Student: The target is a TetR C-terminal domain-containing protein from Actinomycetota, of the tetracycline repressor family.

Target sequence: MTVDERHVFAALADELIPRAQGMPSASEAEVPTVWLDVALHARPDLIGPLREAIARAGTTAPRDSLEKLNSAHGQLFDALTTATAGAYLLNPDVRRLIGYPGQVPHPLTDDTAEYFDLLEKVVERGEIYRHASG

Starting minibinder sequence: GRYKLFSWEADDVDMEIFLDEDDDDDDDFTLSIKVIVYDPELTDLTTNMAQSFGKVFVAIFFPDRPWEISSTITEDDDGNDVIHIKVKVTDNN

Co-folded model of the target and the binder:
């Protein structure tokens, strides 16, 4: 991946995964630089479609590029979103924020309890409680 | 039960991710992704992104388990599209 390709990819990835409360953007999680290369090493079949998606996006506004890829080039869009999601979820810091480090779901651990306490305080102060009962 | 893994609140979308366990079926889990979309022009794009996210999540965290994905779209009381992605992970063969 060239420097120009990474720049275009970063804009697309940040539109797919913008900064949110408690979670980094794609760029903040080092997706365009570190974790994309790890993801493409595991899935080299994604390299060709990803580079084509980047080439079609060019310098066009990222949301417009994503809408066009999604509507007219679904296979390229799928490669882009798979590579982006894969790179994001490979980042150990992202895995820690999600609280799921293993093959089996783990509820809160002692190491993550302070993070969830902080989130609860934010929810109590300003947000409608979001709970779907099973 | 249901375990909330995380929530993600951005300008145009709110996303919650849950892990649902069915104790009557010992080993089955469902990864549930709920996305409230505040800009209706984003619903199709967001549905496809959320599906990719769910598939990748299961591939990484449950690498040898079979799974099935489904999606539906409902409407909340304010008229926003609500995307429901479910990735059911079943027993190993």
């Amino acid at each position: 991946m060239t420097v120009d390709e990474r720049h275009v990819f970063a804009a697309l990835a940040d539109e797919l995964i913008p900064r949110a409360q408690g979670m980094p953007s794609a760029s903040e999680a080092e997706v365009p630089t570190v974790w994309l290369d790890v993801a493409l090493h595991a899935r080299p079949d994604l390299i060709g479609p990803l580079r084509e998606a980047i080439a079609r996006a060019g310098t066009t506004a990222p949301r417009d590029s994503l809408e066009k890829l999604n509507s007219a080039h679904g296979q390229l869009f799928d490669a882009l979103t798979t590579a982006t999601a894969g790179a994001y979820l490979l980042n150990p810091d992202v895995r820690r924020l999600i609280g799921y480090p293993g093959q089996v779901p783990h509820p809160l651990t002692d190491d993550t309890a302070e993070y969830f306490d902080l989130l609860e305080k934010v929810v109590e102060r300003g947000e409608i409680y979001r709970h779907a009962s099973g | 039960g249901r375990y909330k893994l995380f929530s993600w609140e951005a300008d145009d979308v709110d996303m919650e991710i849950f892990l649902d366990e069915d104790d009557d079926d010992d080993d089955d889990f469902t990864l549930s992704i709920k996305v409230i979309v505040y800009d209706p022009e984003l619903t199709d794009l967001t549905t496809n992104m959320a599906q990719s996210f769910g598939k990748v999540f299961v591939a990484i965290f449950f690498p040898d388990r079979p799974w099935e994905i489904s999606s539906t779209i409902t409407e909340d009381d304010d008229g926003n599209d609500v995307i429901h992605i479910k990735v059911k992970v079943t027993d190993n063969n």

Tutor: Every structure and outcome here is computed, with a prediction model's interface score deciding each verdict in place of an experiment.

Student: What happens with the binder replacements glutamate 16 to alanine, phenylalanine 61 to tryptophan and proline 63 to leucine?

Tutor: That candidate is inferior to the start by the score. Binder Phe61 rests against target Arg95 and Tyr100, whereas the bulkier tryptophan meets Leu108 in a shifted pose. Binder Leu63 reaches target Leu118, and position 16 stays outside the interface. The new contacts may not repay the lost ones.

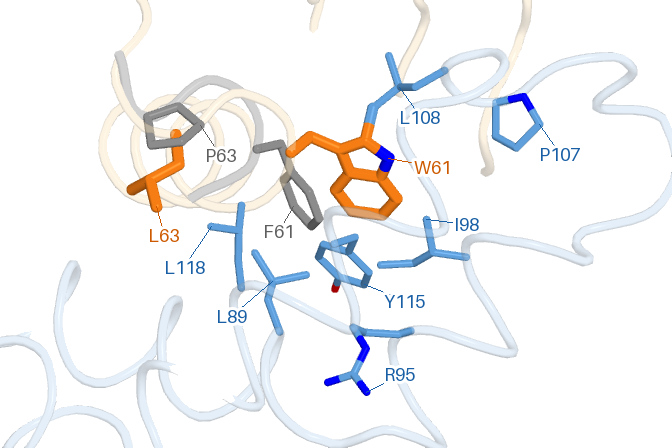
Phenylalanine 61 to tryptophan and proline 63 to leucine near target Arg95, Leu108 and Leu118, with old side chains gray, new ones orange and target residues blue. The close-ups each come from a single predicted structure, whose polar contacts are dashed; only those that persist from model to model count as bonds in the text.

Student: What about aspartate 14 to glutamate and phenylalanine 57 to methionine?

Tutor: By the score, it is inferior. At binder position 57, methionine keeps the ring's contact with target Leu89 but loses Tyr100, a possible cost despite binder Phe53 gaining target Tyr88. Position 14 has no lasting contact.

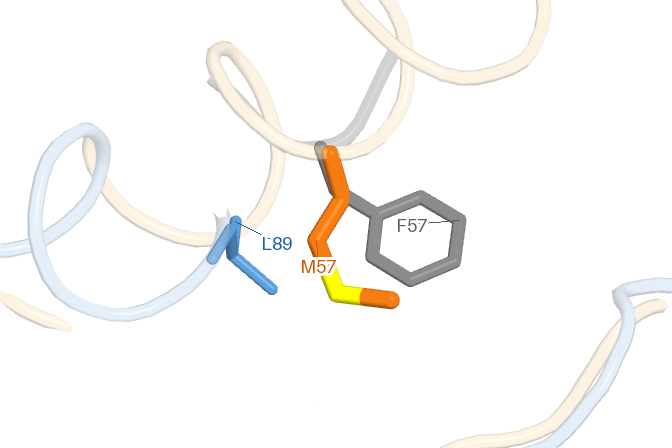
Phenylalanine 57 to methionine beside target Leu89, with the old binder overlaid on the new pose.

Student: And glutamate 16 to isoleucine, leucine 42 to phenylalanine and aspartate 44 to asparagine?

Tutor: The score is about level. Binder Phe42 adds target Glu67 to leucine's contact with Arg63, and Asn44 turns a faint touch on target Asn70 into a hydrogen bond. However, binder Asp39 loses its salt bridge to target Arg63, perhaps cancelling those gains. Position 16 remains uninvolved.

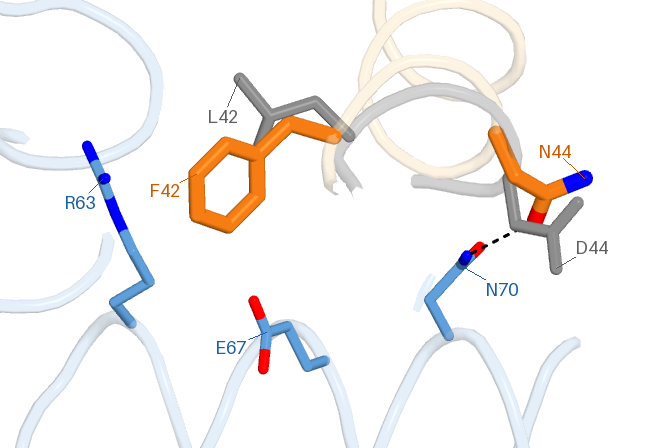
Leucine 42 to phenylalanine and aspartate 44 to asparagine near target Arg63, Glu67 and Asn70.

Student: How do leucine 5 to valine and leucine 19 to methionine fare?

Tutor: They leave the score much as it is. Binder position 5 trades a graze on target Ile98 for packing against Tyr100, while position 19 gives up target Pro105 and only brushes Tyr100. This looks like an even exchange of nonpolar contacts.

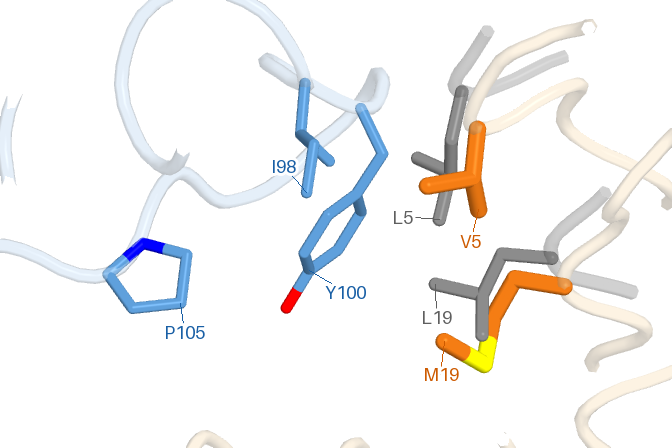
Leucine 5 to valine and leucine 19 to methionine near target Ile98, Tyr100 and Pro105.

Student: What about methionine 15 to alanine and methionine 49 to phenylalanine?

Tutor: This candidate is superior by the score and becomes the current lead. Position 49, on the binder's helix, meets target Leu16, Ile17 and Thr81 both before and after. A rigid ring may fill that largely nonpolar patch better than flexible methionine. Position 15 has no lasting contact, but the pose moves and neither replacement is isolated.

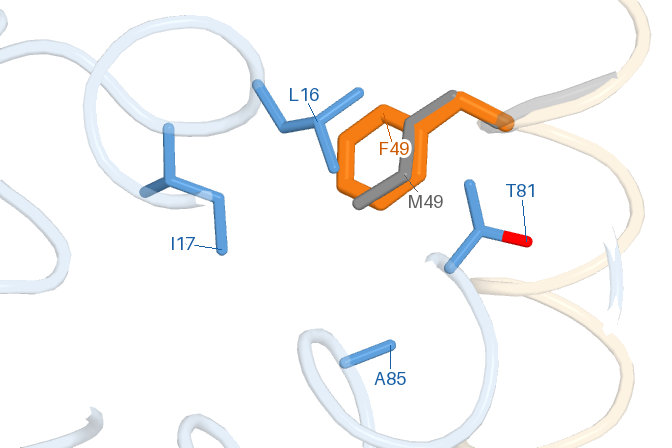
Methionine 49 to phenylalanine among target Leu16, Ile17, Thr81 and Ala85, with the old binder overlaid on the new pose.

Student: And phenylalanine 6 to tyrosine, phenylalanine 61 to leucine and phenylalanine 62 to isoleucine?

Tutor: The score rates that inferior to the current lead. Binder Tyr6 hydrogen-bonds to the backbone of target Gln21 and keeps Met23, but loses Ile98. The smaller residues at 61 and 62 both lose target Tyr100, and 61 also loses Arg95 and Ile98. Binder Trp8 leaves target Met23 too. The hydrogen bond probably cannot offset so much lost packing.

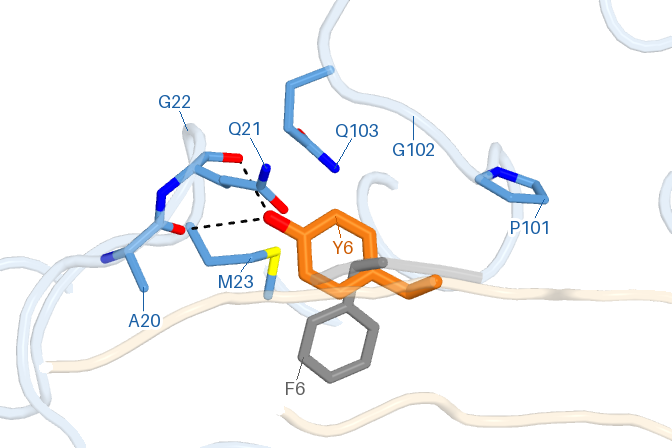
Phenylalanine 6 to tyrosine near target Ala20, Gln21, Gly22 and Met23.

Student: What of tryptophan 8 to methionine, valine 13 to phenylalanine and valine 87 to isoleucine?

Tutor: Superior by the score, this becomes the current lead. Binder Met8 keeps target Ala20 and Met23 but releases Ile17, Pro18 and Tyr88. Binder Phe13 now covers target Pro18, which valine does not reach, and binder Phe53 picks up target Tyr88. Position 87 stays out of contact. Sharing the surface among several side chains may fit better than one bulky tryptophan.

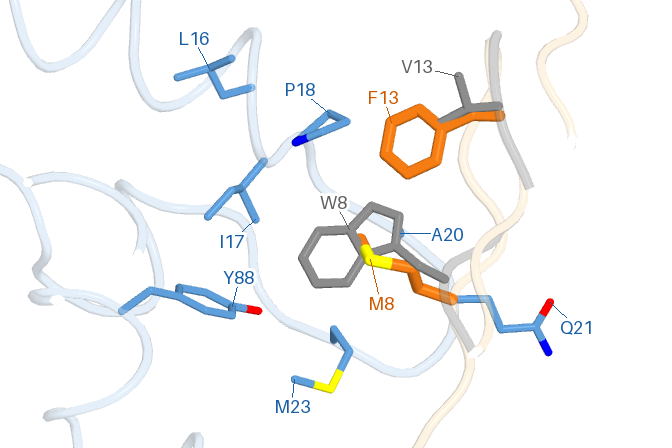
Tryptophan 8 to methionine and valine 13 to phenylalanine near target Pro18, Ala20, Met23 and Tyr88.

Student: How about leucine 45 to isoleucine, isoleucine 60 to leucine and phenylalanine 62 to leucine?

Tutor: The score hardly moves. Binder Ile45 adds target Phe77 to Leu66, Glu67 and Asn70, while position 60 stays against target Leu89. Position 62 loses a faint touch on target Tyr100, and binder Asp44 loses its hydrogen bond to target Asn70, possibly balancing the extra packing.

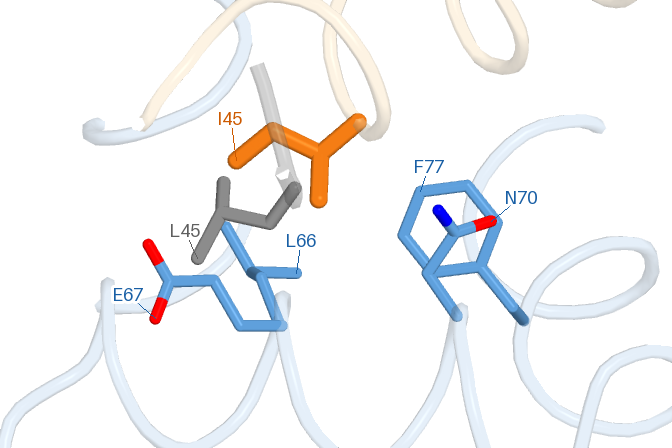
Leucine 45 to isoleucine among target Leu66, Glu67, Asn70 and Phe77.

Student: And phenylalanine 29 to tyrosine with isoleucine 60 to leucine?

Tutor: It comes out roughly even. Binder Leu60 keeps target Leu89 and reaches Leu119, and position 29 makes no lasting contact. This nonpolar patch apparently accepts either isomer.

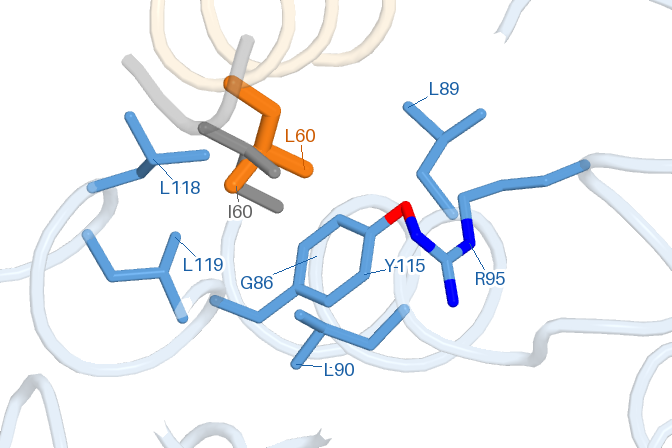
Isoleucine 60 to leucine near target Leu89, Tyr115 and Leu119.

Student: What about phenylalanine 57 to leucine and phenylalanine 61 to leucine?

Tutor: The result is comparable to the current lead. Binder position 57 keeps target Leu89 but loses Ile98, and 61 loses Arg95. Binder Val56 gains target Leu89, which may compensate. Neither ring seems essential in this design.

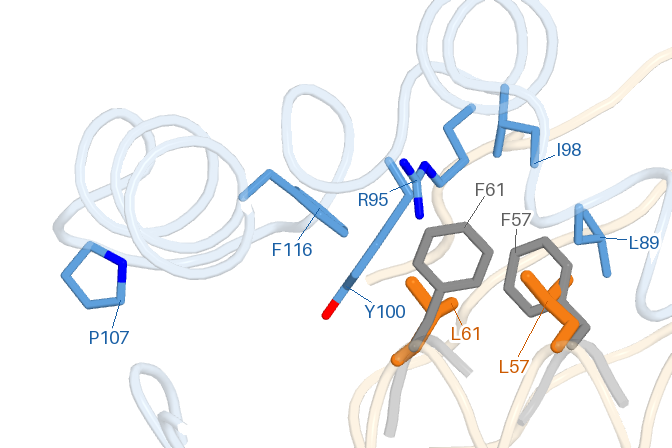
Phenylalanines 57 and 61 to leucine near target Leu89, Arg95 and Ile98.

Student: What follows from serine 7 to glutamate, leucine 45 to lysine, isoleucine 60 to methionine and phenylalanine 62 to leucine?

Tutor: That is far inferior by the score, and the model cannot place the binder reliably, so the new contacts are unknown. In the current lead, binder Leu45 lies against target Leu66, Glu67 and Asn70, and Ile60 against target Leu89. Binder Ser7 skims target Gln21 to Met23, and Phe62 skims target Tyr100. Burying lysine's charge at 45 could be costly, but that is only a suspicion.

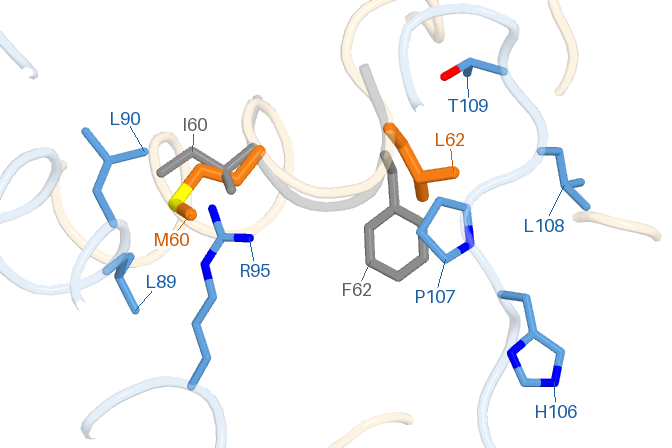
Isoleucine 60 to methionine and phenylalanine 62 to leucine near target Leu89, Arg95 and Pro107, with the candidate overlaid on the earlier design's pose.

Student: And isoleucine 17 to methionine, aspartate 44 to serine, leucine 45 to isoleucine and isoleucine 60 to leucine?

Tutor: The score finds this superior, making it the current lead. Binder Ile45 adds target Phe77, Leu60 adds target Tyr115 alongside Leu89, and Ser44 preserves aspartate's hydrogen bond to target Asn70. Position 17 has no lasting contact. The same replacements at 45 and 60 bring no gain in the earlier candidate that loses this bond, so keeping it while extending the packing may matter.

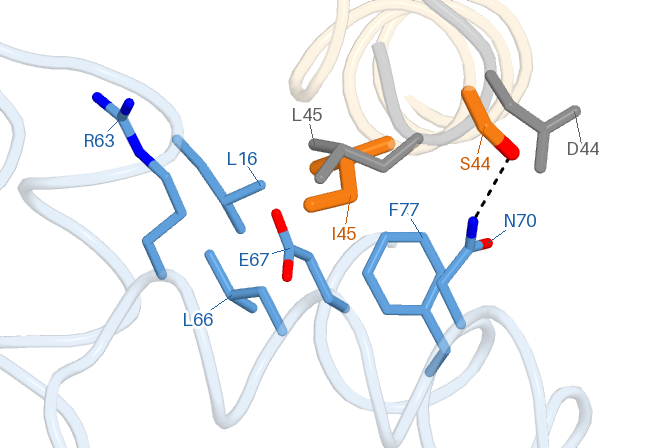
Leucine 45 to isoleucine and aspartate 44 to serine near target Leu66, Glu67, Asn70 and Phe77.

Student: What about leucine 5 to methionine, glutamate 9 to leucine, phenylalanine 49 to tryptophan and phenylalanine 61 to glutamine?

Tutor: Here the candidate is inferior by the score. Binder Trp49 adds target Ala85 and a hydrogen bond to the backbone of Leu16. Yet binder positions 5 and 9 lose their backbone hydrogen bonds to target Gly99 and Gln21, although Leu9 meets Glu15. Binder Gln61 leaves target Arg95 and Ile98. Binder Met8, Phe13 and Phe53 also shed contacts, so the larger ring may be displacing the binder, though the other replacements could too.

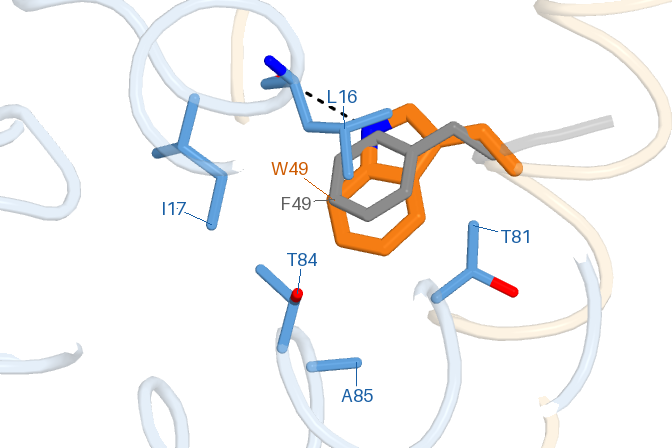
Phenylalanine 49 to tryptophan among target Leu16, Ile17, Thr81, Thr84 and Ala85.

Student: And phenylalanine 6 to methionine, serine 7 to threonine, glutamate 9 to lysine and isoleucine 73 to valine?

Tutor: There is no clear difference. Binder Met6 keeps target Met23 and adds Ile98, position 7 still skims the same loop, and 73 stays away. Binder Lys9 retains the hydrogen bond to target Gln21 despite the reversed charge, plausibly because it joins backbone to backbone.

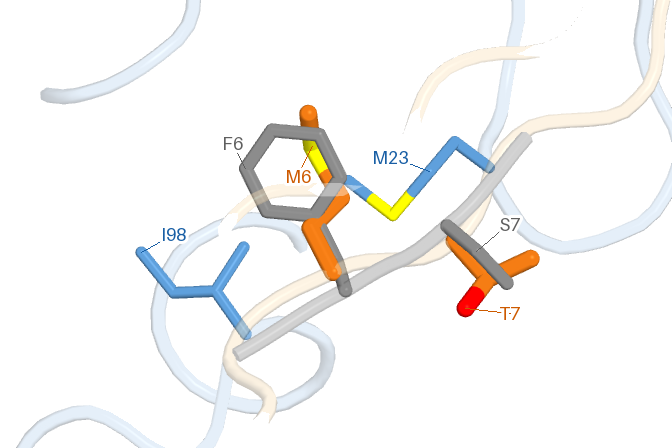
Phenylalanine 6 to methionine and serine 7 to threonine near target Met23 and Ile98.

Student: How do phenylalanine 6 to isoleucine, glutamate 41 to leucine, alanine 59 to glycine and aspartate 64 to glycine compare?

Tutor: They score about the same. Binder Ile6 still covers target Met23, and positions 41 and 64 remain marginal. Binder Gly59, lacking alanine's methyl, loses target Val122, while binder Tyr3 gains target Tyr100, perhaps an even trade.

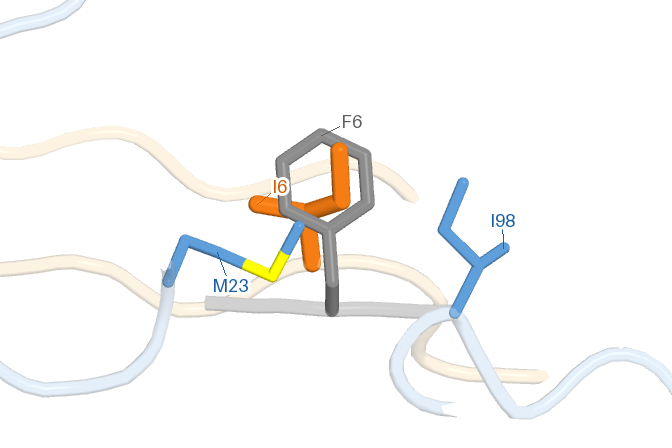
Phenylalanine 6 to isoleucine near target Met23 and Ile98.

Student: What about alanine 10 to serine, phenylalanine 49 to serine, phenylalanine 53 to tyrosine and phenylalanine 62 to methionine?

Tutor: By the score, this is far inferior. Binder Phe49 nestles among target Leu16, Ile17, Thr81 and Thr84, whereas small, polar serine only grazes that area. Binder Tyr53 keeps target Ala85, Tyr88 and Leu89, Ser10 settles against target Ala20, and position 62 stays marginal. Emptying the patch at 49 is the likeliest cause, though a buried hydroxyl at 53 could contribute.

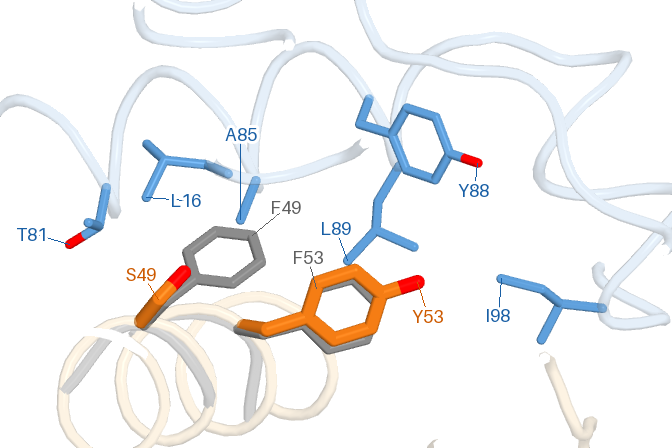
Phenylalanine 53 to tyrosine and phenylalanine 49 to serine near target Leu16, Thr81, Ala85 and Tyr88, with the old binder overlaid on the new pose.

Student: And phenylalanine 6 to methionine, serine 7 to threonine, serine 32 to threonine and glutamate 75 to lysine?

Tutor: The score is essentially unchanged. Binder position 6 keeps target Met23, position 7 stays marginal, and 32 and 75 lie outside the interface. Binder Met8 gains target Ile17 without evident benefit. Position 6 seems not to need a ring.

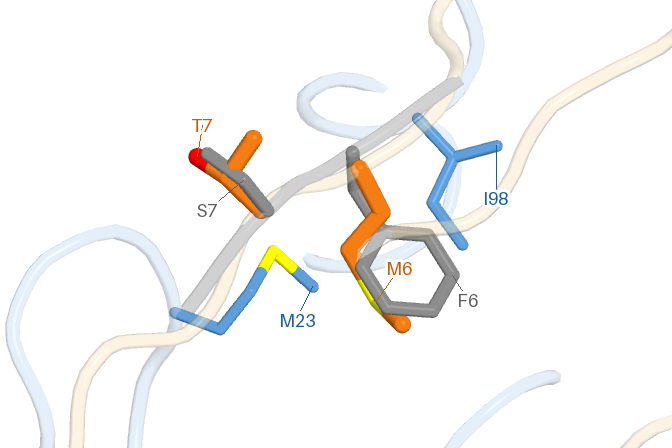
Phenylalanine 6 to methionine and serine 7 to threonine near target Met23 and Ile98, with the old binder overlaid on the new pose.

Student: What about lysine 4 to arginine, aspartate 26 to tyrosine, glutamate 41 to isoleucine and leucine 42 to isoleucine?

Tutor: It roughly ties the current lead. Binder Ile42 lies against target Arg63 as leucine does, and position 41 still only brushes target Glu67, now Arg63 as well. Binder position 4 loses a faint touch on target Gly99, and 26 makes none. Removing the negative charge near target Glu67 brings no evident gain.

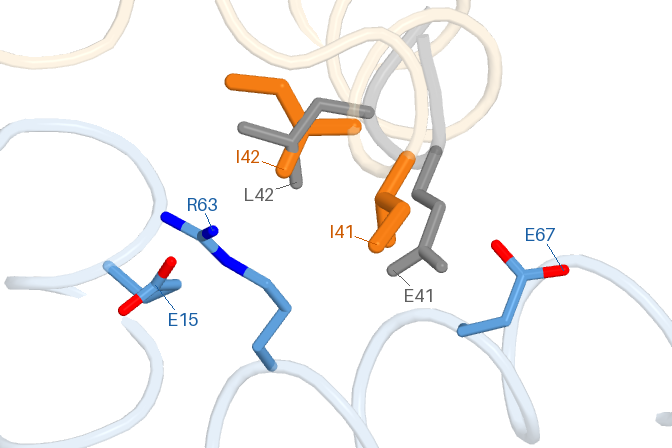
Leucine 42 to isoleucine and glutamate 41 to isoleucine near target Glu15, Arg63 and Glu67.

Student: Which design is best overall?

Tutor: The current lead, which is far superior to the start by the score and has a confidently predicted interface. It carries Met8, Phe13, Ala15, Met17, Ser44, Ile45, Phe49, Leu60 and Ile87.

Final sequence: GRYKLFSMEADDFDAEMFLDEDDDDDDDFTLSIKVIVYDPELTSITTNFAQSFGKVFVALFFPDRPWEISSTITEDDDGNDVIHIKIKVTDNN

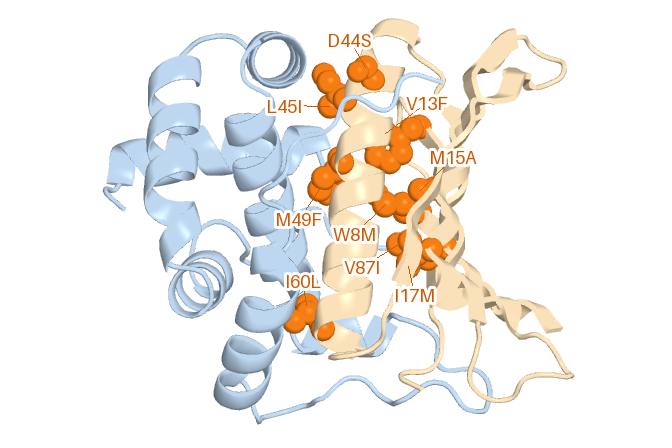
The whole final complex, with the target pale blue, the binder pale orange and side chains that differ from the start as orange spheres.

Student: So what does this target want from a binder?

Tutor: The predictions favor a helix with a continuous nonpolar face. That means phenylalanine at binder position 49 against target Leu16 and Ile17, an aliphatic residue at 45 near target Leu66 and Phe77, and hydrophobic side chains at 53, 56, 57 and 60 around target Leu89. On the binder's strands, they favor nonpolar residues at 6 and 8 against target Met23, and a ring at 13 over target Pro18.

Polar contacts complete the modelled interface. Binder Ser44 and Asn48 hydrogen-bond to target Asn70, and binder Ser52 to target Thr81. Binder Asp12 and Asp39 pair with target Arg63, while the binder backbone at 5 and 9 bonds to target Gly99 and Gln21.

Although replacements come in groups and blame is uncertain, the predictions argue against serine or tryptophan at 49, lysine at 45, and giving up broad packing for an isolated hydrogen bond.